# Mutating a minibinder against a DUF2384 protein

The target was a DUF2384 domain-containing protein from Bacteroidota.

Target sequence: MVIPDRIALVFSALKGVPATRFFEIAELTGYKREQLAEVFDTSLKTFQRYEREKKSLNPQDSEKVLKIMALFQTGESVFGTADSFRRWMDKPAYGLGNQIPFDLLHTSGGIDLVMDEVTRIEYGDLA

Starting binder: QDELAEQVAAFLREFAAAYEDGGIRRVYELFRRVYRRYYDEDGGPDSETARLYRRAFVEFLAA

A model of the two together, with the target as the first chain:
């Protein structure tokens, strides 16, 4: 039996991930740290302080960092490069009701919607 | 001479023509129908043609 990745992600988020993960996803995604922080409730300065203090993120920020990491891993695989995927993320996406996918990252559910669209593209299961 | 690159370029021209004809909606309609056909007829998960068609589609979307 395979444990669903969603359950494992939630448990990791409840334990908290190191604050360094925020800076790792900034590098992975290619977004400027200031821009990426806009989709979090926690400020960039707080992320920098937690990194210096070697603290873990709260559960909500931990979950979002993990979901964005997973999203870009899948998106890079489907689009070929992180840069190509980011360009798609920055423009209105027809399959997401013409929403800009980056703007959906403000909520955990919004990240799930973007992942669902990338997965539909991956398997050719478009509506 | 790169036959794979030529095939991707031909697919991109099809998406460009579809876009010119009916916008992004037509591009999605074309991809959904044609990708499914290649996938079903050419080996499913292992279909190189379906994979190249999807590559062209995502390149078009990201352009």
């Amino acid at each position: 039996m395979v444990i669903p990745d969603r359950i494992a992600l939630v448990f990791s988020a409840l334990k908290g991930v190191p604050a360094t993960r925020f800076f790792e996803i900034a590098e992975l995604t290619g977004y400027k740290r200031e821009q990426l922080a806009e989709v979090f409730d926690t400020s960039l300065k707080t992320f920098q302080r937690y990194e210096r203090e070697k603290k873990s993120l709260n559960p909500q920020d931990s979950e979002k960092v993990l979901k964005i990491m997973a999203l870009f891993q899948t998106g890079e695989s489907v689009f070929g490069t992180a840069d190509s995927f980011r360009r798609w993320m920055d423009k209105p996406a027809y399959g997401l009701g013409n929403q800009i996918p980056f703007d959906l990252l403000h909520t955990s559910g919004g990240i799930d919607l973007v992942m669902d669209e990338v997965t539909r593209i991956e398997y050719g299961d478009l509506a | 001479q790169d036959e794979l690159a030529e095939q991707v370029a031909a697919f991109l021209r099809e998406f460009a023509a579809a876009y010119e004809d009916g916008g992004i909606r037509r591009v999605y309609e074309l991809f959904r129908r044609v990708y499914r056909r290649y996938y079903d007829e050419d080996g499913g998960p292992d279909s190189e043609t379906a994979r190249l068609y999807r590559r062209a589609f995502v390149e078009f979307l990201a352009a």

Every structure and outcome here was predicted, and none rests on a binding measurement.

1. After R25N, Y28H and Y35F, the binder showed a large loss in predicted affinity relative to the starting design, the first reference. In that design, R25 and Y28 had rested on the target's Y94, Y28 also on L126, and Y35 on Y123 and G124. The variant could not be placed reliably on the target, and no single mutation could be blamed.

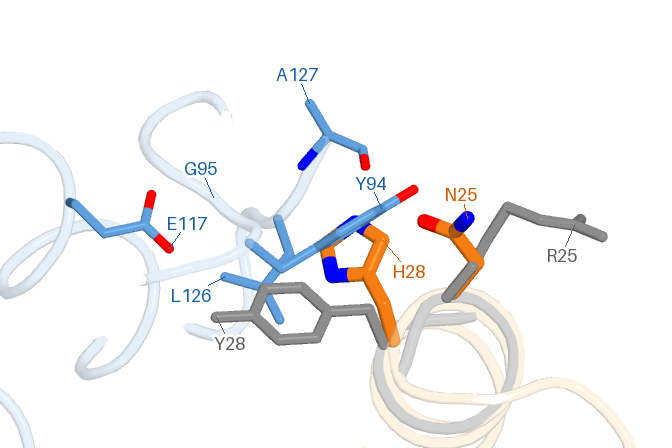
Y28H and R25N laid onto the earlier pose near the target's Y94 and L126, with old side chains gray, new ones orange and target residues blue. These views use one predicted model apiece and draw its polar contacts as dashes; the description keeps to bonds found in a majority of the models.

2. A62E was predicted to bind far more weakly than the reference. The binder's A62, in helix 3, had sat against the target's S84 and hydrogen bonded to R87 through its backbone. Glutamate left no dependable pose, perhaps because the spot was too tight for a longer, charged side chain.

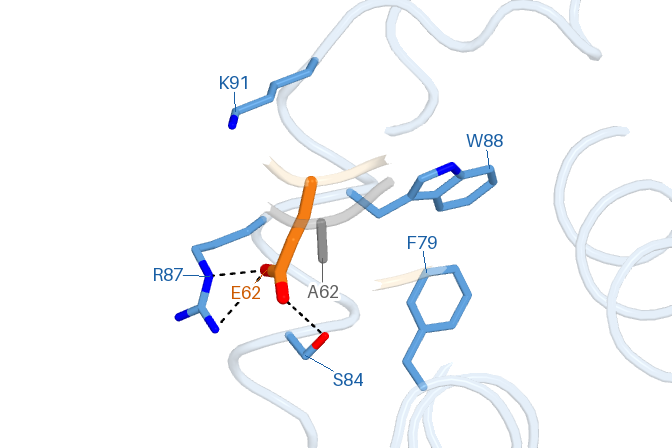
A62E beside the target's S84, R87 and W88.

3. Upon L12R, the complex was expected to form much less readily, and its arrangement became uncertain. The binder's L12, in helix 1, had no steady target contact, so the contacts did not explain this. A charge replacing leucine may have disturbed the binder's own core.

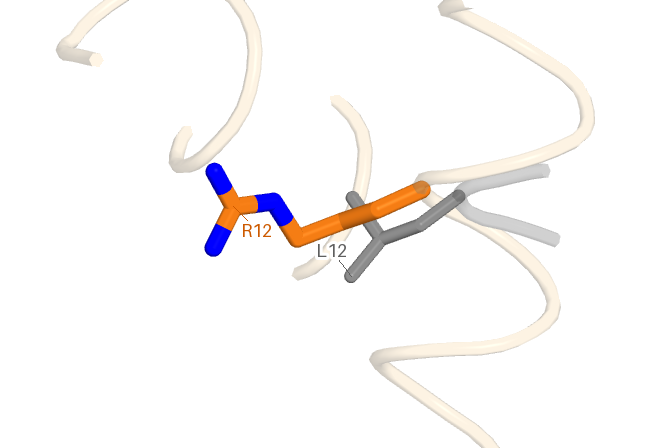
L12R, with no target residue near enough to draw.

4. The A62L variant was dropped, with far weaker predicted binding. Like glutamate, leucine gave no trustworthy pose in place of the alanine against the target's S84. Since leucine is uncharged, size looked like the shared problem.

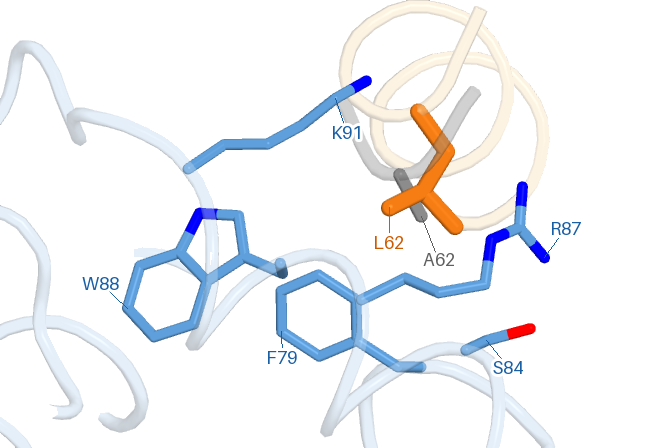
A62L beside the target's F79, S84 and R87.

5. According to the structural model, Y28W decreased binding. The binder shifted: instead of lying on the target's Y94 and L126, its new tryptophan met the target's L28, M69, F72 and Q73 and hydrogen bonded to E76. The larger ring may not have fitted the original site.

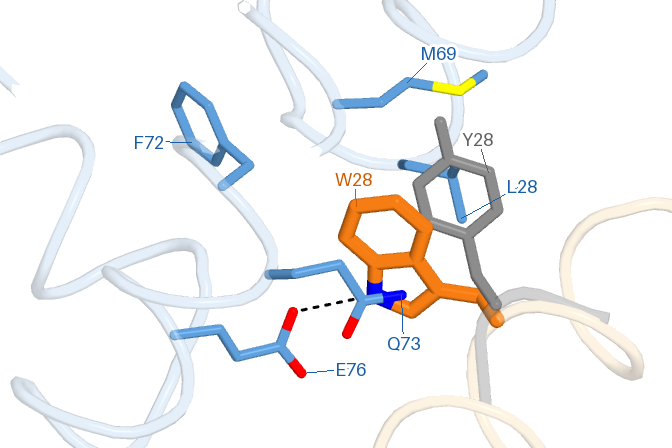
Y28W near the target's M69, F72 and E76, with the old binder laid onto the new pose.

6. After F31I, R54Y, F57I and A62T, predicted affinity fell sharply, and no convincing pose remained. The binder's F31 and F57 had both covered the target's L126, while R54 had hydrogen bonded to the backbone of E122. Removing those rings, replacing the arginine or enlarging A62 could each have contributed.

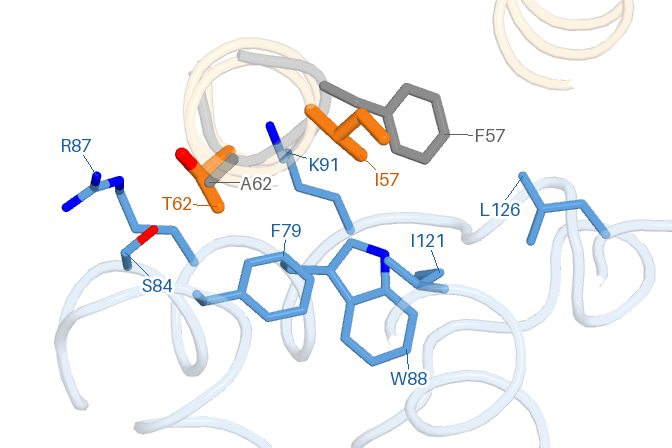
A62T and F57I laid onto the earlier pose near the target's S84, I121 and L126.

7. Against the reference, the combination of R25M, Y28F and A62V came out far weaker in the prediction. Its position on the target was unresolved. It altered side chains that had leaned on the target's Y94 and added bulk near S84. This fitted the suspected crowding at binder position 62 without isolating it.

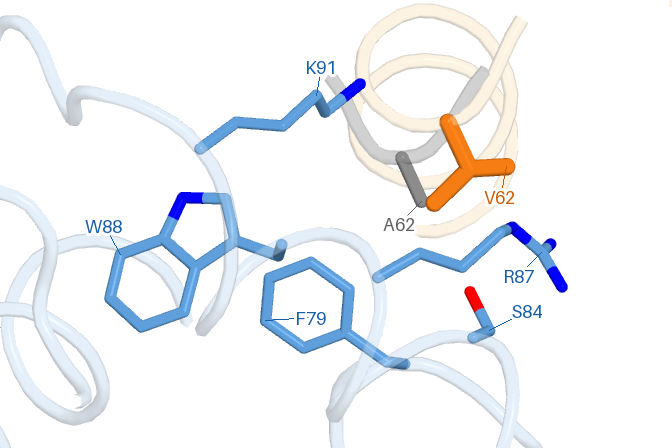
A62V laid onto the earlier pose near the target's S84 and R87.

8. Upon I24M, the complex was predicted to form more readily, and this variant became the reference. Methionine, in helix 2, lay against the target's Y94 as isoleucine had, while the binder's Y35 lost touch with Y123. The contacts offered no clear explanation, though a flexible, unbranched side chain may settle better on an aromatic ring.

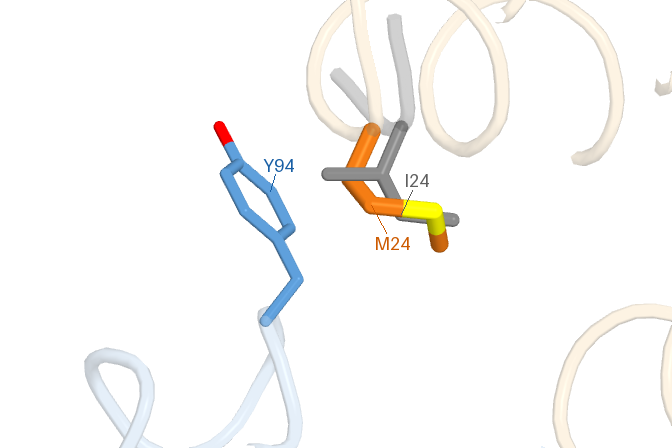
I24M against the target's Y94.

9. The V58T variant bound worse in the model and was set aside. The binder's V58 had rested on the target's F79, whereas threonine met L66 in a different pose. Trading a methyl for a hydroxyl may have loosened a hydrophobic contact, at least in this version of the binder.

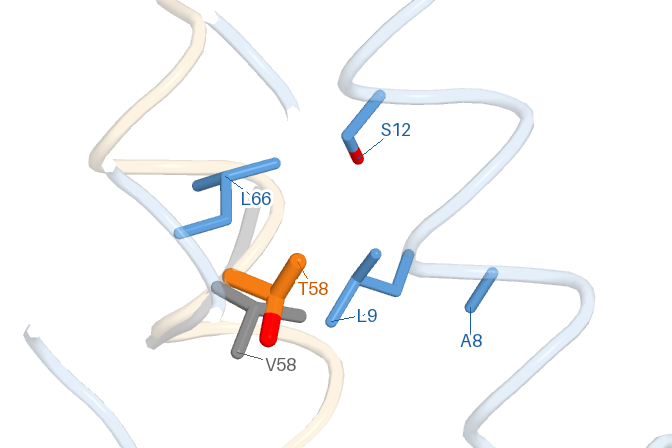
V58T near the target's L66, with the old binder laid onto the new pose.

10. According to the model, Y28S, R32E, V58Q and A62S together greatly decreased binding, leaving no reliable pose. In the reference, Y28 had covered the target's Y94, G95 and L126 and hydrogen bonded to E117, while R32 had bonded to the backbone of A127. Serine lacks that reach and glutamate cannot donate that bond, but the mutations facing the target's F79 may also have mattered.

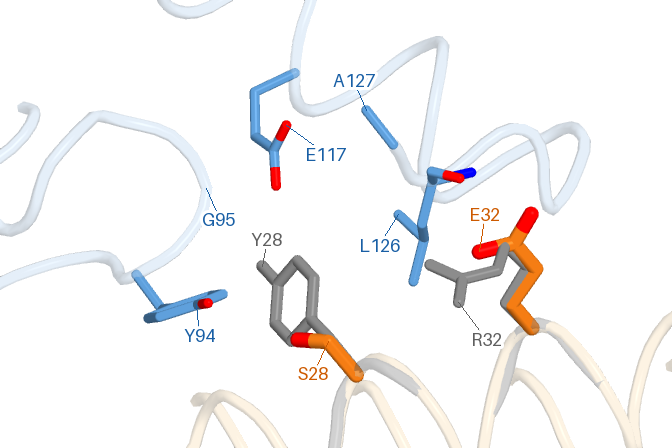
Y28S and R32E laid onto the earlier pose near the target's Y94, E117 and A127.

11. After R25E, F31Y, T49V and V58T, the binder gained predicted affinity, and all four were carried forward. Y31 kept phenylalanine's contact with the target's L126, added packing on I121 and hydrogen bonded to that residue's backbone. The binder's Y35 also gained contacts with E122 and Y123. E25 only grazed the target's Y94, and V49 made no steady contact. T58 now sat on the target's V78 and F79, so threonine's effect apparently depended on context. The new hydroxyl on Y31 was a plausible contributor, but was never tested alone.

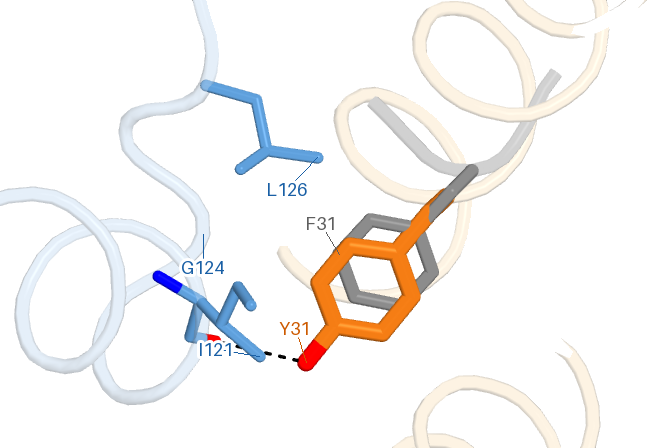
F31Y beside the target's I121, G124 and L126.

12. Y35F, Y39R and E48R together were predicted to bind more strongly than the reference, and the variant replaced it. F35 gave up tyrosine's hydrogen bond to the backbone of the target's E122 but stayed against E122, Y123 and G124. Unlike Y39, R39 reached the target, bonding to the backbone of Y123 and forming a salt bridge with D125. R48 stayed clear of the interface, the binder's P45 gained contact with Y123, and R54 lost V78. Charge pairing may have helped, though the mutations shared the credit.

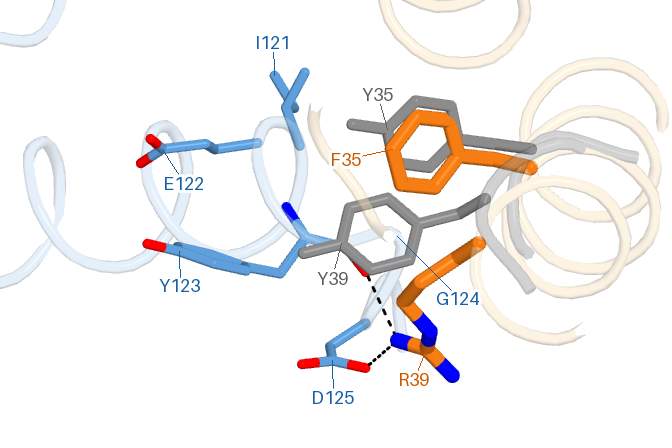
Y35F and Y39R along the target's E122, Y123, G124 and D125.

13. Upon Q1M, V8K and E14R, the complex was expected to form about as readily, so the reference stayed. These positions, at the binder's N-terminus and in helix 1, made no steady target contact before or after.

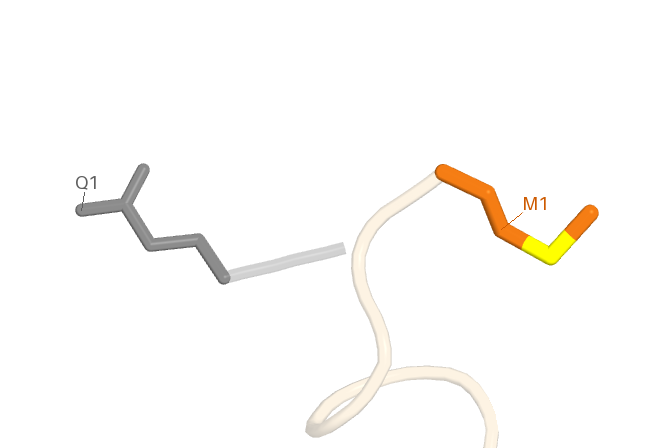
Q1M, with the old binder laid onto the new pose and no target residue near enough to draw.

14. The T58N variant was discarded, with much poorer predicted binding. Threonine had nestled against the target's V78 and F79; asparagine kept F79 and hydrogen bonded to the backbone of V78. The binder's R54 gained contact with I121, but L61 lost F79 and A62 lost S84. The new bond evidently did not make up for looser packing, suggesting that a compact, branched shape suited this spot.

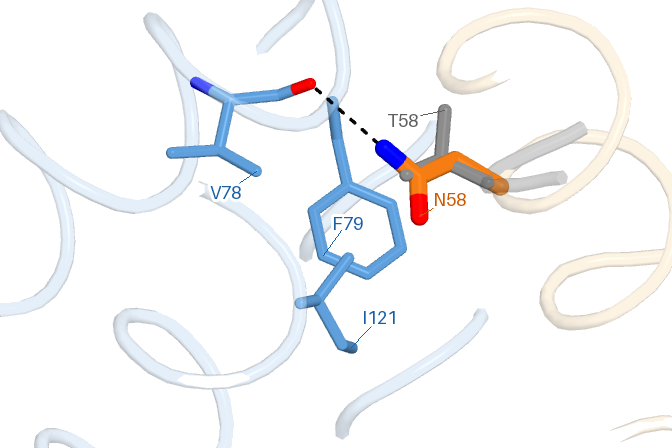
T58N beside the target's V78, F79 and I121.

15. According to the model, A63Q left binding essentially unaffected, and it was not kept. The binder's last residue hydrogen bonded to the target's K91 through its backbone either way, which probably made the side chain unimportant.

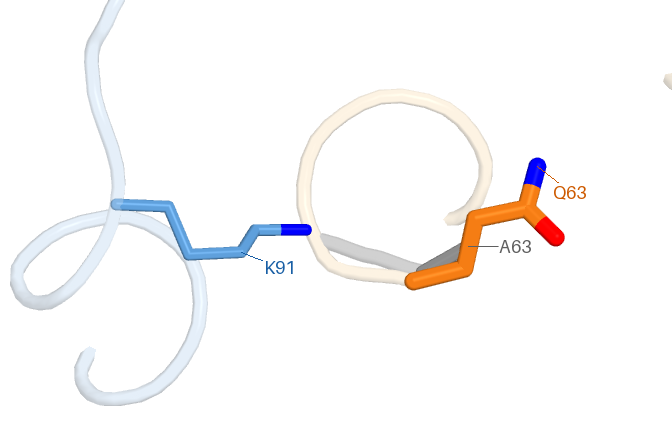
A63Q next to the target's K91.

16. After E25D, R36E, R54H and L61Y, the binder suffered a large loss in predicted affinity and could not be positioned with confidence. R36 had paired with the target's D125, which glutamate would be expected to repel. R54 had bonded to the backbone of E122, and L61 had fitted against F79 and W88, where tyrosine might be too bulky. E25 had hardly met the target. The individual effects could not be separated.

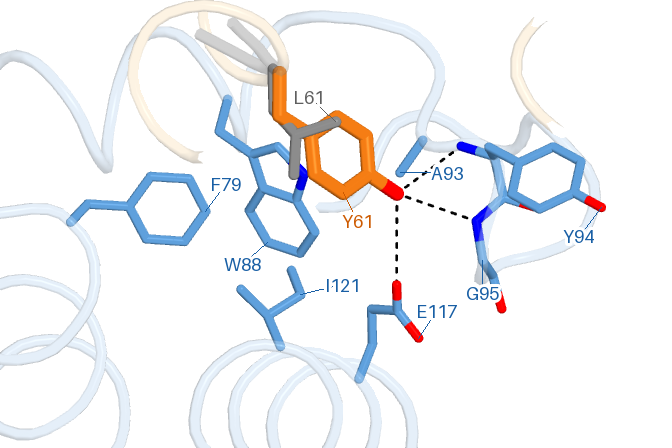
L61Y near the target's F79, W88 and Y94.

The best design came from trial 12, with a confidently modelled interface and far better predicted binding than the start. It carried I24M, R25E, F31Y, Y35F, Y39R, E48R, T49V and V58T.

Final binder: QDELAEQVAAFLREFAAAYEDGGMERVYELYRRVFRRYRDEDGGPDSRVARLYRRAFTEFLAA

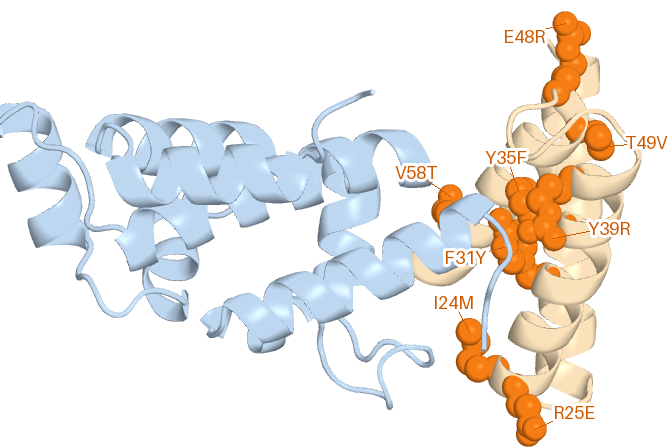
The final complex, with the target pale blue, the binder pale orange and side chains that differ from the start as orange spheres.

The predictions favored a binder that held this target with helices 2 and 3. Near the target's Y94, they preferred methionine at binder position 24 and tyrosine at 28, whose hydroxyl could reach E117. Along the target's tail, from I121 to L126, the best design placed aromatic rings at 31, 35 and 57, with Y31 also bonding to the backbone. Arginines at 32, 36, 39 and 54 bonded to that backbone too, and R36 and R39 paired with D125. Support for these tail positions came from contacts and combined mutations only.

Against the target's V78, F79, S84 and W88, the models favored compact packing: valine or, in the right context, threonine at binder position 58, leucine at 61 and alanine at 62. They argued against larger residues at 62, asparagine at 58, tryptophan at 28 and arginine at 12, and less directly against acidic side chains facing the target's tail.